# Side-chain swaps in a minibinder against a Frankiaceae monooxygenase

A protein surface that mixes greasy and charged side chains poses two problems at once: a binder has to cover the nonpolar groups, and it has to give any charge it buries a partner in place of water. The mostly helical site considered here, on an antibiotic biosynthesis monooxygenase from Frankiaceae, is such a surface.

Target sequence: MVVVTRLRVPPGDAGTFRERAERALAVLAGERGYRWARLGRAVDDPELWMITSEWDGVGAWRRALSAFDVRMELTPLMAYAVDEPGAFEVLLAHDAAGGPARRGGSDLAADAATAAPGGGPSR

Starting minibinder, 88 residues: MSEEEEELDRRYREFLKGILEPMRKDPKAWERIPAFQKYFEIESENLKFVMRGEKMEVEFKDKGKKIIANSGEEVKERLDEILEALES

Predicted complex (target, then binder):
């Protein structure tokens, strides 16, 4: 599955945002089921940023969101998030390496709507 | 205070600074944080922060100070007061 979060960051906040985002990606990389992540900025809009990541499944993503370090580093970034769905099942994937196309289906749980970062941390 | 409790307190203070600064320019920023939509709480030896719906409560136990805001606009109005309390 893939997570895509677009974020609107005022220019005065960009430096601090980038530092927090880099820490958040480092923390995500330690979680089980992590595949990769990218931090990007729109080519034509310096205020529009993107964090995207791929996970083995929705369960892995939800467990990562529950981790203390992920909650502490990722939740503050979400204050800049564009209000839109960010969790996507991957139905088809193609790689530049020329391997066969991979197809997938939904592995969503009944509570998928509560899977966003920082979903009710206990502390 | 133990080293573990000091570290937890430090981590929570950094967390609060991170969620508060966006409120300076956008008092609706917290509406986009899914964790804050029902109930959210963190507590260390010297600090407690609670969100219930739109109501925010932060307590600085070591200072005997409690700040309550009933909306994002009220958080923005008291932002510098909260940030100053976090620094000391």
């Amino acid at each position: 599955m893939v997570v895509v979060t677009r974020l609107r960051v005022p220019p005065g906040d960009a430096g601090t945002f980038r530092e927090r985002a880099e820490r958040a990606l480092a923390v995500l990389a330690g979680e089980r089921g992590y595949r990769w992540a990218r931090l990007g900025r729109a080519v034509d809009d310096p205020e529009l940023w993107m964090i995207t990541s791929e996970w083995d499944g929705v369960g892995a993503w939800r467990r990562a969101l529950s981790a203390f370090d992920v909650r502490m580093e990722l939740t503050p970034l979400m204050a800049y998030a564009v209000d839109e769905p960010g969790a996507f099942e991957v139905l088809l994937a193609h790689d530049a390496a020329g391997g066969p196309a991979r197809r997938g289906g939904s592995d969503l749980a009944a509570d998928a709507a509560t899977a966003a970062p920082g979903g009710g941390p206990s502390r | 205070m133990s080293e573990e409790e000091e570290e937890l307190d430090r981590r929570y203070r950094e967390f609060l600074k991170g969620i508060l600064e966006p409120m300076r320019k956008d008092p609706k920023a917290w509406e986009r944080i899914p964790a804050f939509q029902k109930y959210f709480e963190i507590e260390s030896e010297n600090l407690k922060f609670v969100m219930r719906g739109e109501k925010m409560e932060v307590e600085f136990k070591d200072k005997g100070k409690k700040i309550i805001a009933n909306s994002g606009e009220e958080v923005k109005e008291r932002l510098d007061e909260i940030l100053e309390a976090l620094e000391s």

All structures and binding changes here are computed predictions, and none is measured. Each variant is made from the template, meaning the best design so far. Target residues are always labelled as such, and all others belong to the binder.

## Q37A

Q37 sits in a binder loop and has no consistent partner on the target. As long as Q37A is included, the binder is predicted to underperform the template.

A37 rests against target T75, and the binder shifts: I19, P34 and F36 gain contacts, while L8 leaves target F68 and R32 leaves target D83. The rearrangement may cost more than it returns.

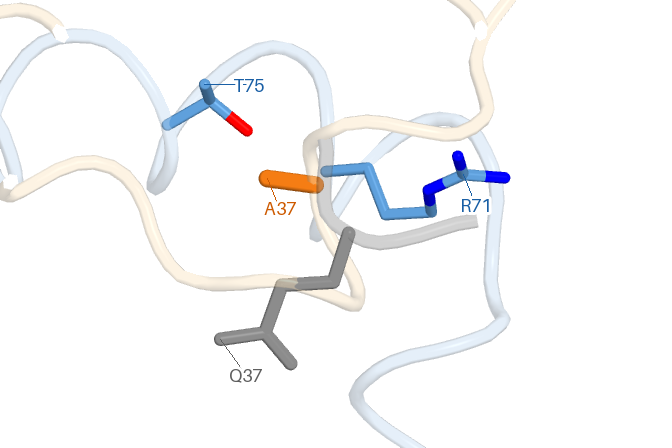
Q37A beside target R71 and T75, with the old binder laid onto the new pose, the old side chain gray, the new one orange and target residues blue. These views use one predicted model apiece and draw its polar contacts as dashes; the text goes by what most predictions agree on, which may be fewer bonds.

## L8K

L8, in helix 1, lies against target F68. With lysine here, predicted binding deteriorates versus the template.

K8 finds no lasting partner, although I33, F36 and F40 gain contacts elsewhere. A charged side chain is plausibly a poorer cover for the aromatic ring than leucine.

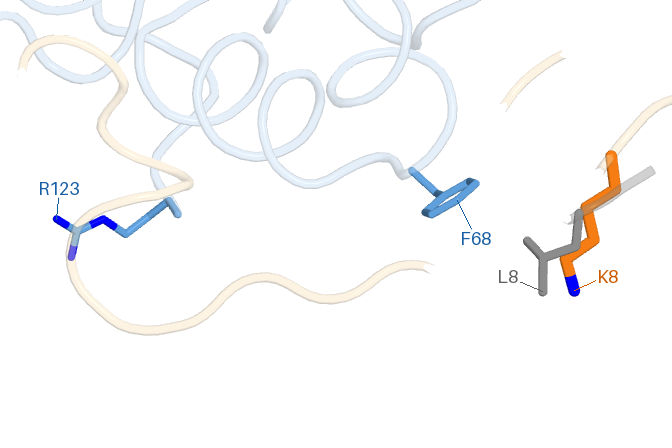
L8K with target F68 and R123.

## E14D

E14, in helix 1, only grazes target R20. Due to E14D, the modelled interaction is reinforced, and this variant becomes the template.

D14 forms salt bridges with target R20 and R23, plus a backbone hydrogen bond to the former. The shorter side chain seems to place its carboxylate well enough to outweigh a nearby like charge, target E73.

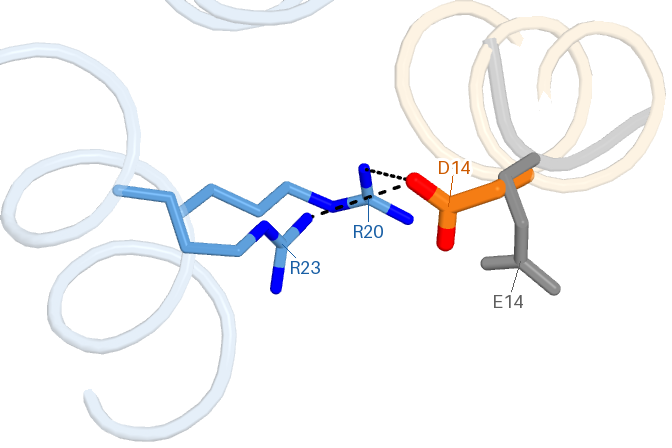
E14D with target R20 and R23.

## E6K

E6, early in helix 1, does not engage the target. E6K is likely a wash for predicted binding, and the template stays.

K6 is just as uninvolved, which probably explains why reversing the charge matters so little.

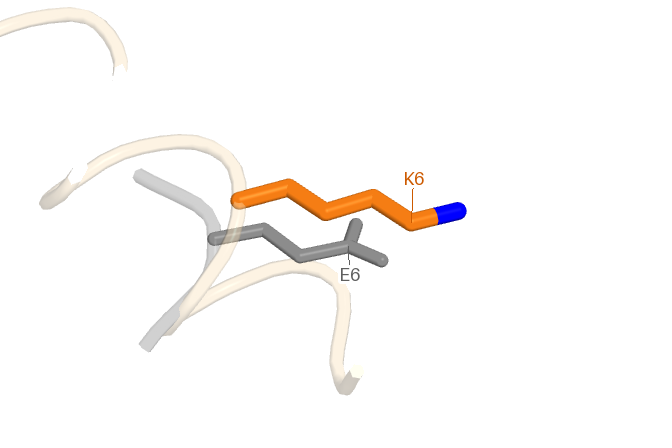
E6K, with no target residue near enough to draw.

## F15Q

F15 extends from helix 1 onto target M72, T75 and P76. The F15Q variant is expected to show far weaker binding than the template.

Q15 still meets target M72 and P76, and it hydrogen-bonds to the backbone of target R71. That bond apparently cannot repay the loss of a broad ring over a largely nonpolar patch.

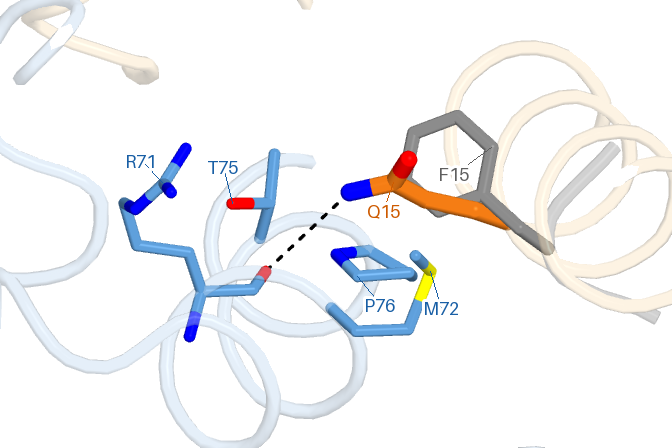
F15Q with target R71, M72, T75 and P76.

## A35K

A35, in helix 2, makes no regular contact with the target. Predicted engagement by the A35K variant intensifies, so the template now carries E14D/A35K.

K35 has no settled partner either, and no direct contact explains the gain. Elsewhere, R11 reaches target M72, I19 target T75 and K25 target D13, while D14 is no longer close to target E73. These adjustments may help, although L8 loses target F68 and F15 loses target T75.

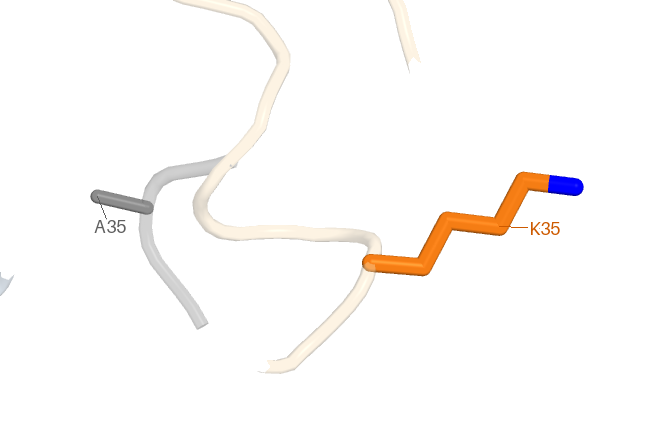
A35K, with the old binder laid onto the new pose and no target residue near enough to draw.

## I33V

I33, in helix 2, nestles against target M78 and A79. As long as I33V is included, the binder is predicted to fall far short of the template.

V33 keeps target A79 but no longer reaches target M78, and distant contacts also lapse, including F40 with target F68. So large a penalty for one carbon suggests that the fit here helps seat the whole binder.

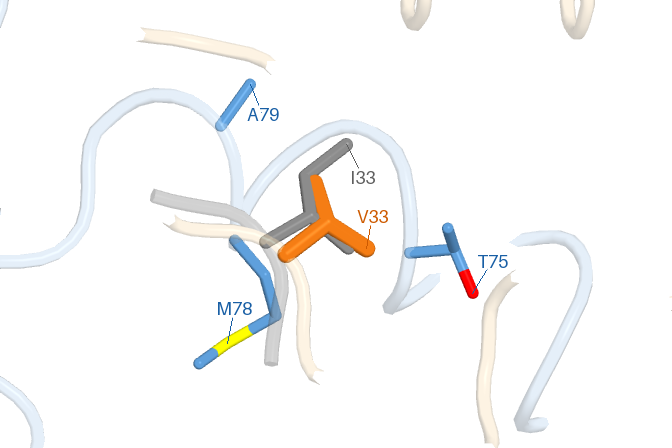
I33V with target T75, M78 and A79.

## I33Q

The same isoleucine, in contact with target M78 and A79, now becomes glutamine. Computed binding deteriorates versus the template.

Q33 trades those contacts for a hydrogen bond to the backbone of target T75. The bond may soften the loss compared with valine, but both results point to a need for enough nonpolar bulk.

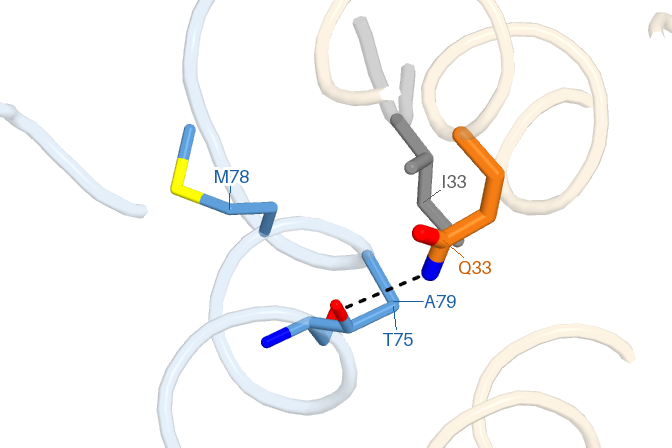
I33Q with target T75, M78 and A79.

## Q37E

In the current template, loop residue Q37 hydrogen-bonds to target T75. Due to Q37E, the predicted interaction is undermined.

E37 keeps that bond and adds a backbone hydrogen bond to target R71, but R11 loses its salt bridge with target E73 and F40 leaves target F68. Burying a charge may be costly here. Since alanine also fares worse, a neutral polar group seems to suit the position.

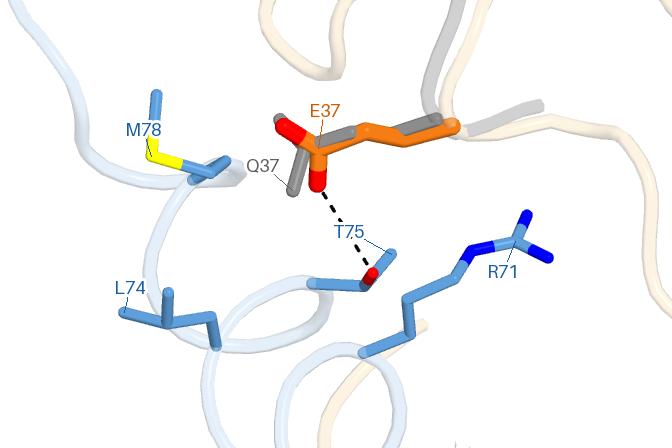
Q37E with target R71, L74, T75 and M78.

## R32E

R32, in helix 2, leans on target A79 and Y80. By prediction, R32E is likely a wash, and it is not kept.

E32 still touches target A79 and sits near the like charge of target D83. Water may screen the repulsion, or new contacts from F15 and I33 to target T75 may offset it.

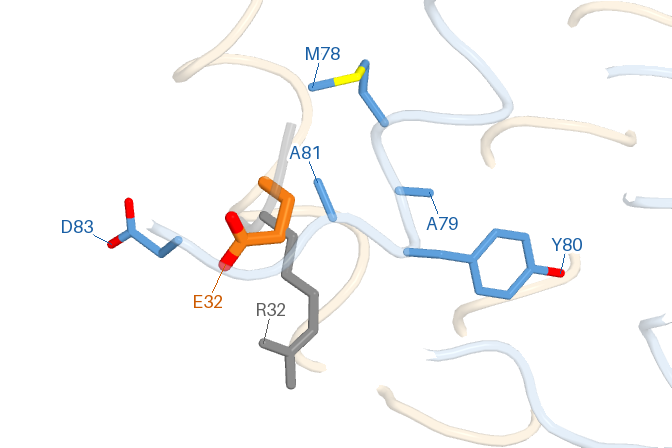
R32E with target M78, A79, Y80, A81 and D83.

## P22F/F40L

P22, in helix 1, meets target A79 and Y80, while F40, in strand 1, covers target F68, R71 and M72. The P22F/F40L variant is expected to bind far more weakly than the template.

The binder cannot be placed reliably, so there are no new contacts to read. Phenylalanine may crowd position 22, or leucine may underfill position 40, but neither swap is tested alone.

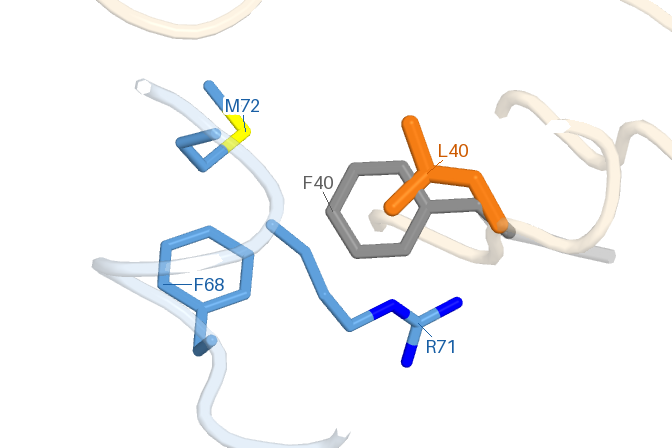
F40L with target F68, R71 and M72.

## Y12F/F15W

In helix 1, Y12 contacts target F68 and M72, and F15 contacts target M72 and P76. Modelled engagement by the Y12F/F15W variant wanes sharply.

No trustworthy bound arrangement emerges. Tryptophan could be too large for the patch, or the tyrosine hydroxyl could matter, and the paired swap cannot separate these explanations.

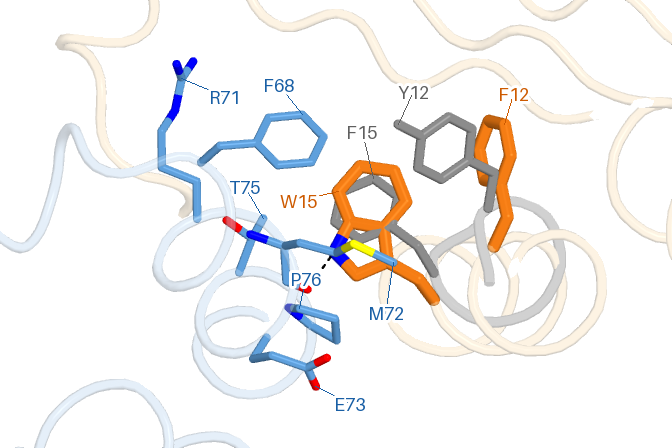
Y12F/F15W with target F68, R71, M72, E73, T75 and P76.

## R32S

R32, which touches target A79 and Y80, is shortened to serine. With R32S included, the binder is predicted to track the template closely, and arginine stays.

S32 retains target A79, and the other contacts are unchanged. The long, charged side chain appears dispensable.

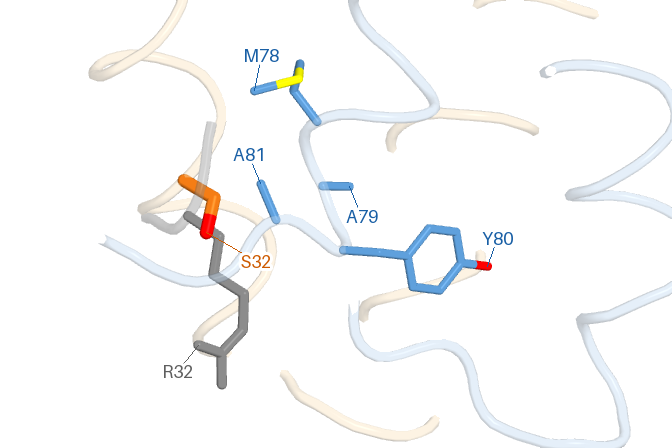
R32S with target M78, A79, Y80 and A81.

## F15S

Serine replaces the F15 ring that lies over target M72 and P76. Predicted binding deteriorates steeply versus the template.

S15 touches target M72 and hydrogen-bonds to its backbone, but loses target P76. As with glutamine, a polar bond seems a poor substitute for buried nonpolar surface.

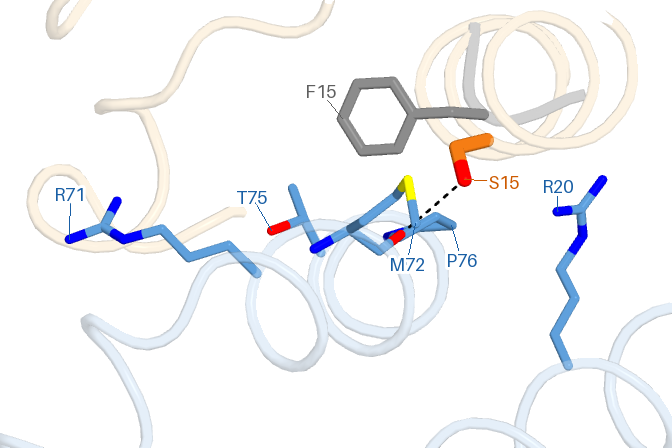
F15S with target R20, R71, M72, T75 and P76.

## A29E

A29, in helix 2, just brushes target A79. Due to A29E, the computed interaction is severely undermined.

The binder's placement becomes uncertain, so contacts offer no explanation. One possibility is that alanine occupies a tight gap with no room for a longer, charged side chain.

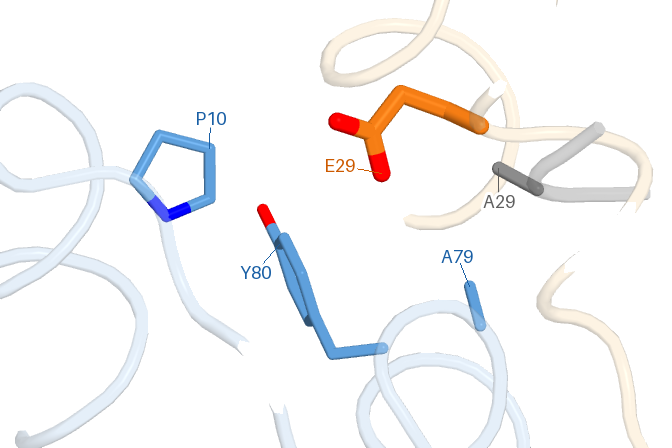
A29E with target P10, A79 and Y80.

## R32V

Branched, nonpolar valine takes the place of R32 beside target A79 and Y80. R32V is likely a wash in modelled binding, leaving the template as it is.

V32 contacts target D83 instead, and K35 forms a salt bridge with the same aspartate. These gains may balance the loss of K25 from target D13 and P34 from target M78.

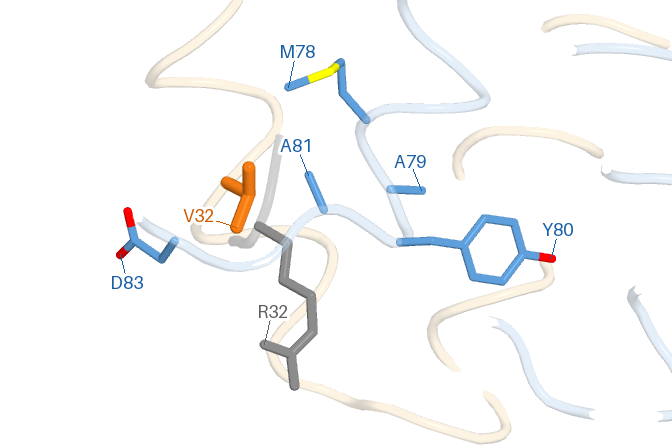
R32V with target M78, A79, Y80, A81 and D83.

## Y39W

Y39, in strand 1, makes a backbone hydrogen bond to target R71. The Y39W variant is expected to show binding on par with the template, and is not carried forward.

W39 makes the same bond, which presumably depends little on which ring is attached.

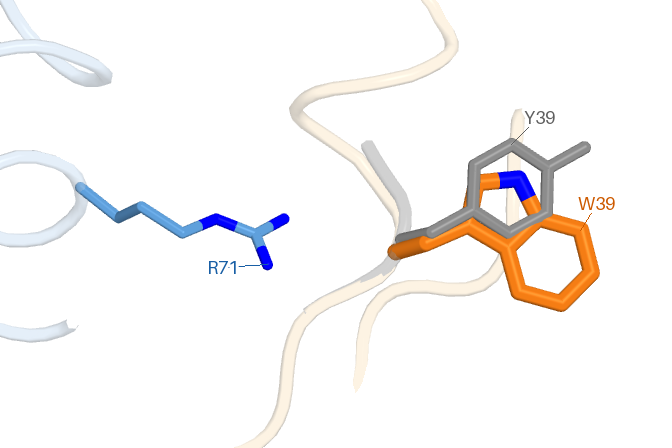
Y39W with target R71.

## R32I

R32, next to target A79 and Y80, becomes isoleucine. Predicted engagement by the R32I variant persists unchanged, and the template keeps arginine.

I32 touches target A81, while K35 pairs with target D83 and F36 reaches target L74. Acidic, small polar and nonpolar replacements all fare alike, suggesting that this position asks little of its side chain.

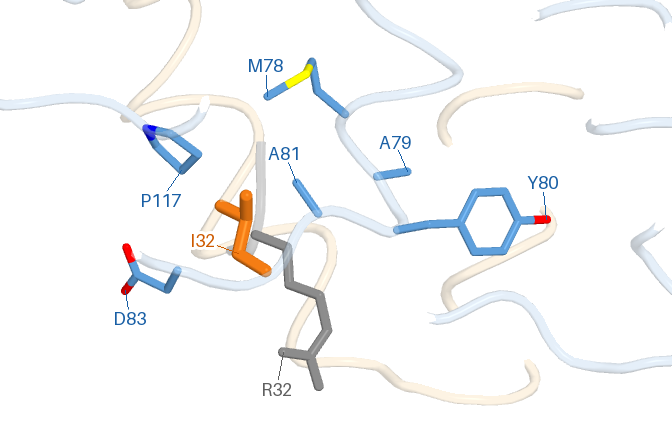
R32I with target M78, A79, Y80, A81, D83 and P117.

## I19S/P34A

I19, in helix 1, rests on target T75 and P76, and P34, in helix 2, on target M78. As long as I19S/P34A is included, the binder is predicted to outbind the template, so both swaps are kept.

S19 only skims target T75, P76 and A79, and A34 has no persistent contact. Meanwhile F15 and I33 gain target T75, and R32 hydrogen-bonds to the backbone of target A79. The smaller residues may let their neighbours settle closer, but neither swap can be credited alone.

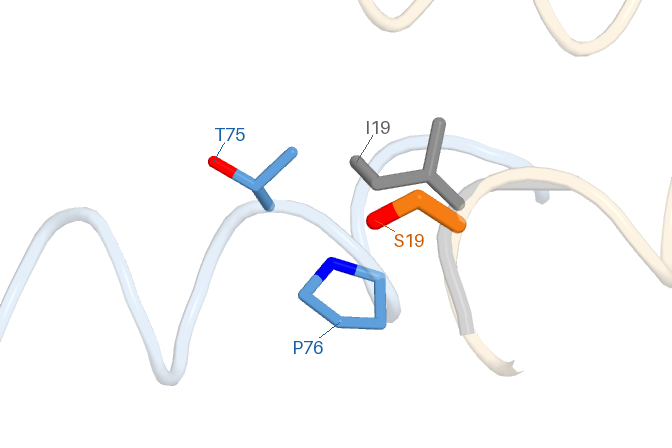
I19S with target T75 and P76.

## The final design and what the target asks for

The best design carries E14D/I19S/P34A/A35K. Its predicted binding is far better than that of the starting design, and its interface is modelled with confidence.

Final sequence: MSEEEEELDRRYRDFLKGSLEPMRKDPKAWERIAKFQKYFEIESENLKFVMRGEKMEVEFKDKGKKIIANSGEEVKERLDEILEALES

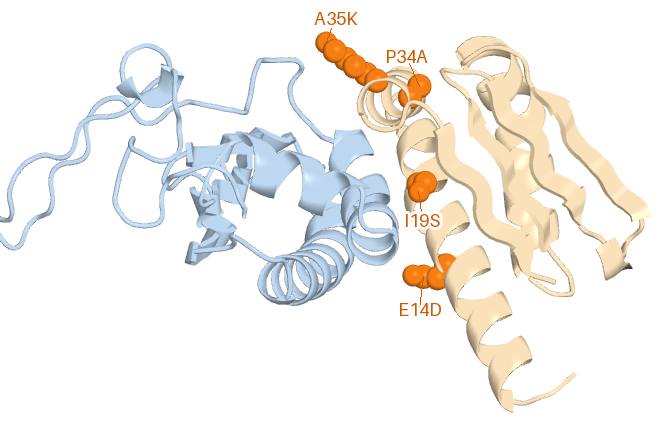
The whole final complex, with the target pale blue, the binder pale orange and the side chains that differ from the start shown as orange spheres.

The predictions favor a closely fitted nonpolar core over target F68, M72, T75, P76, M78 and A79. The clearest preferences are for phenylalanine at binder position 15 and isoleucine at 33. Y12, P22, F36 and F40 complete the cover, though none is tested alone. Nearby, a small alanine suits position 29 and a neutral, hydrogen-bonding glutamine suits 37.

Around that core, the predictions favor complementary charges, most directly aspartate at 14 facing target R20 and R23. In the final model, R11 also pairs with target D69 and E73, K25 with target D13, and K35 with target D83. Small residues at 19 and 34 are favored together, while positions 6, 32 and 39 tolerate the swaps tried.

The predictions argue against polar replacements at 15 or 33, even ones that gain a hydrogen bond, and against shortening I33. They also disfavor lysine at 8, glutamate at 29 or 37, alanine at 37, and the paired swaps P22F/F40L and Y12F/F15W.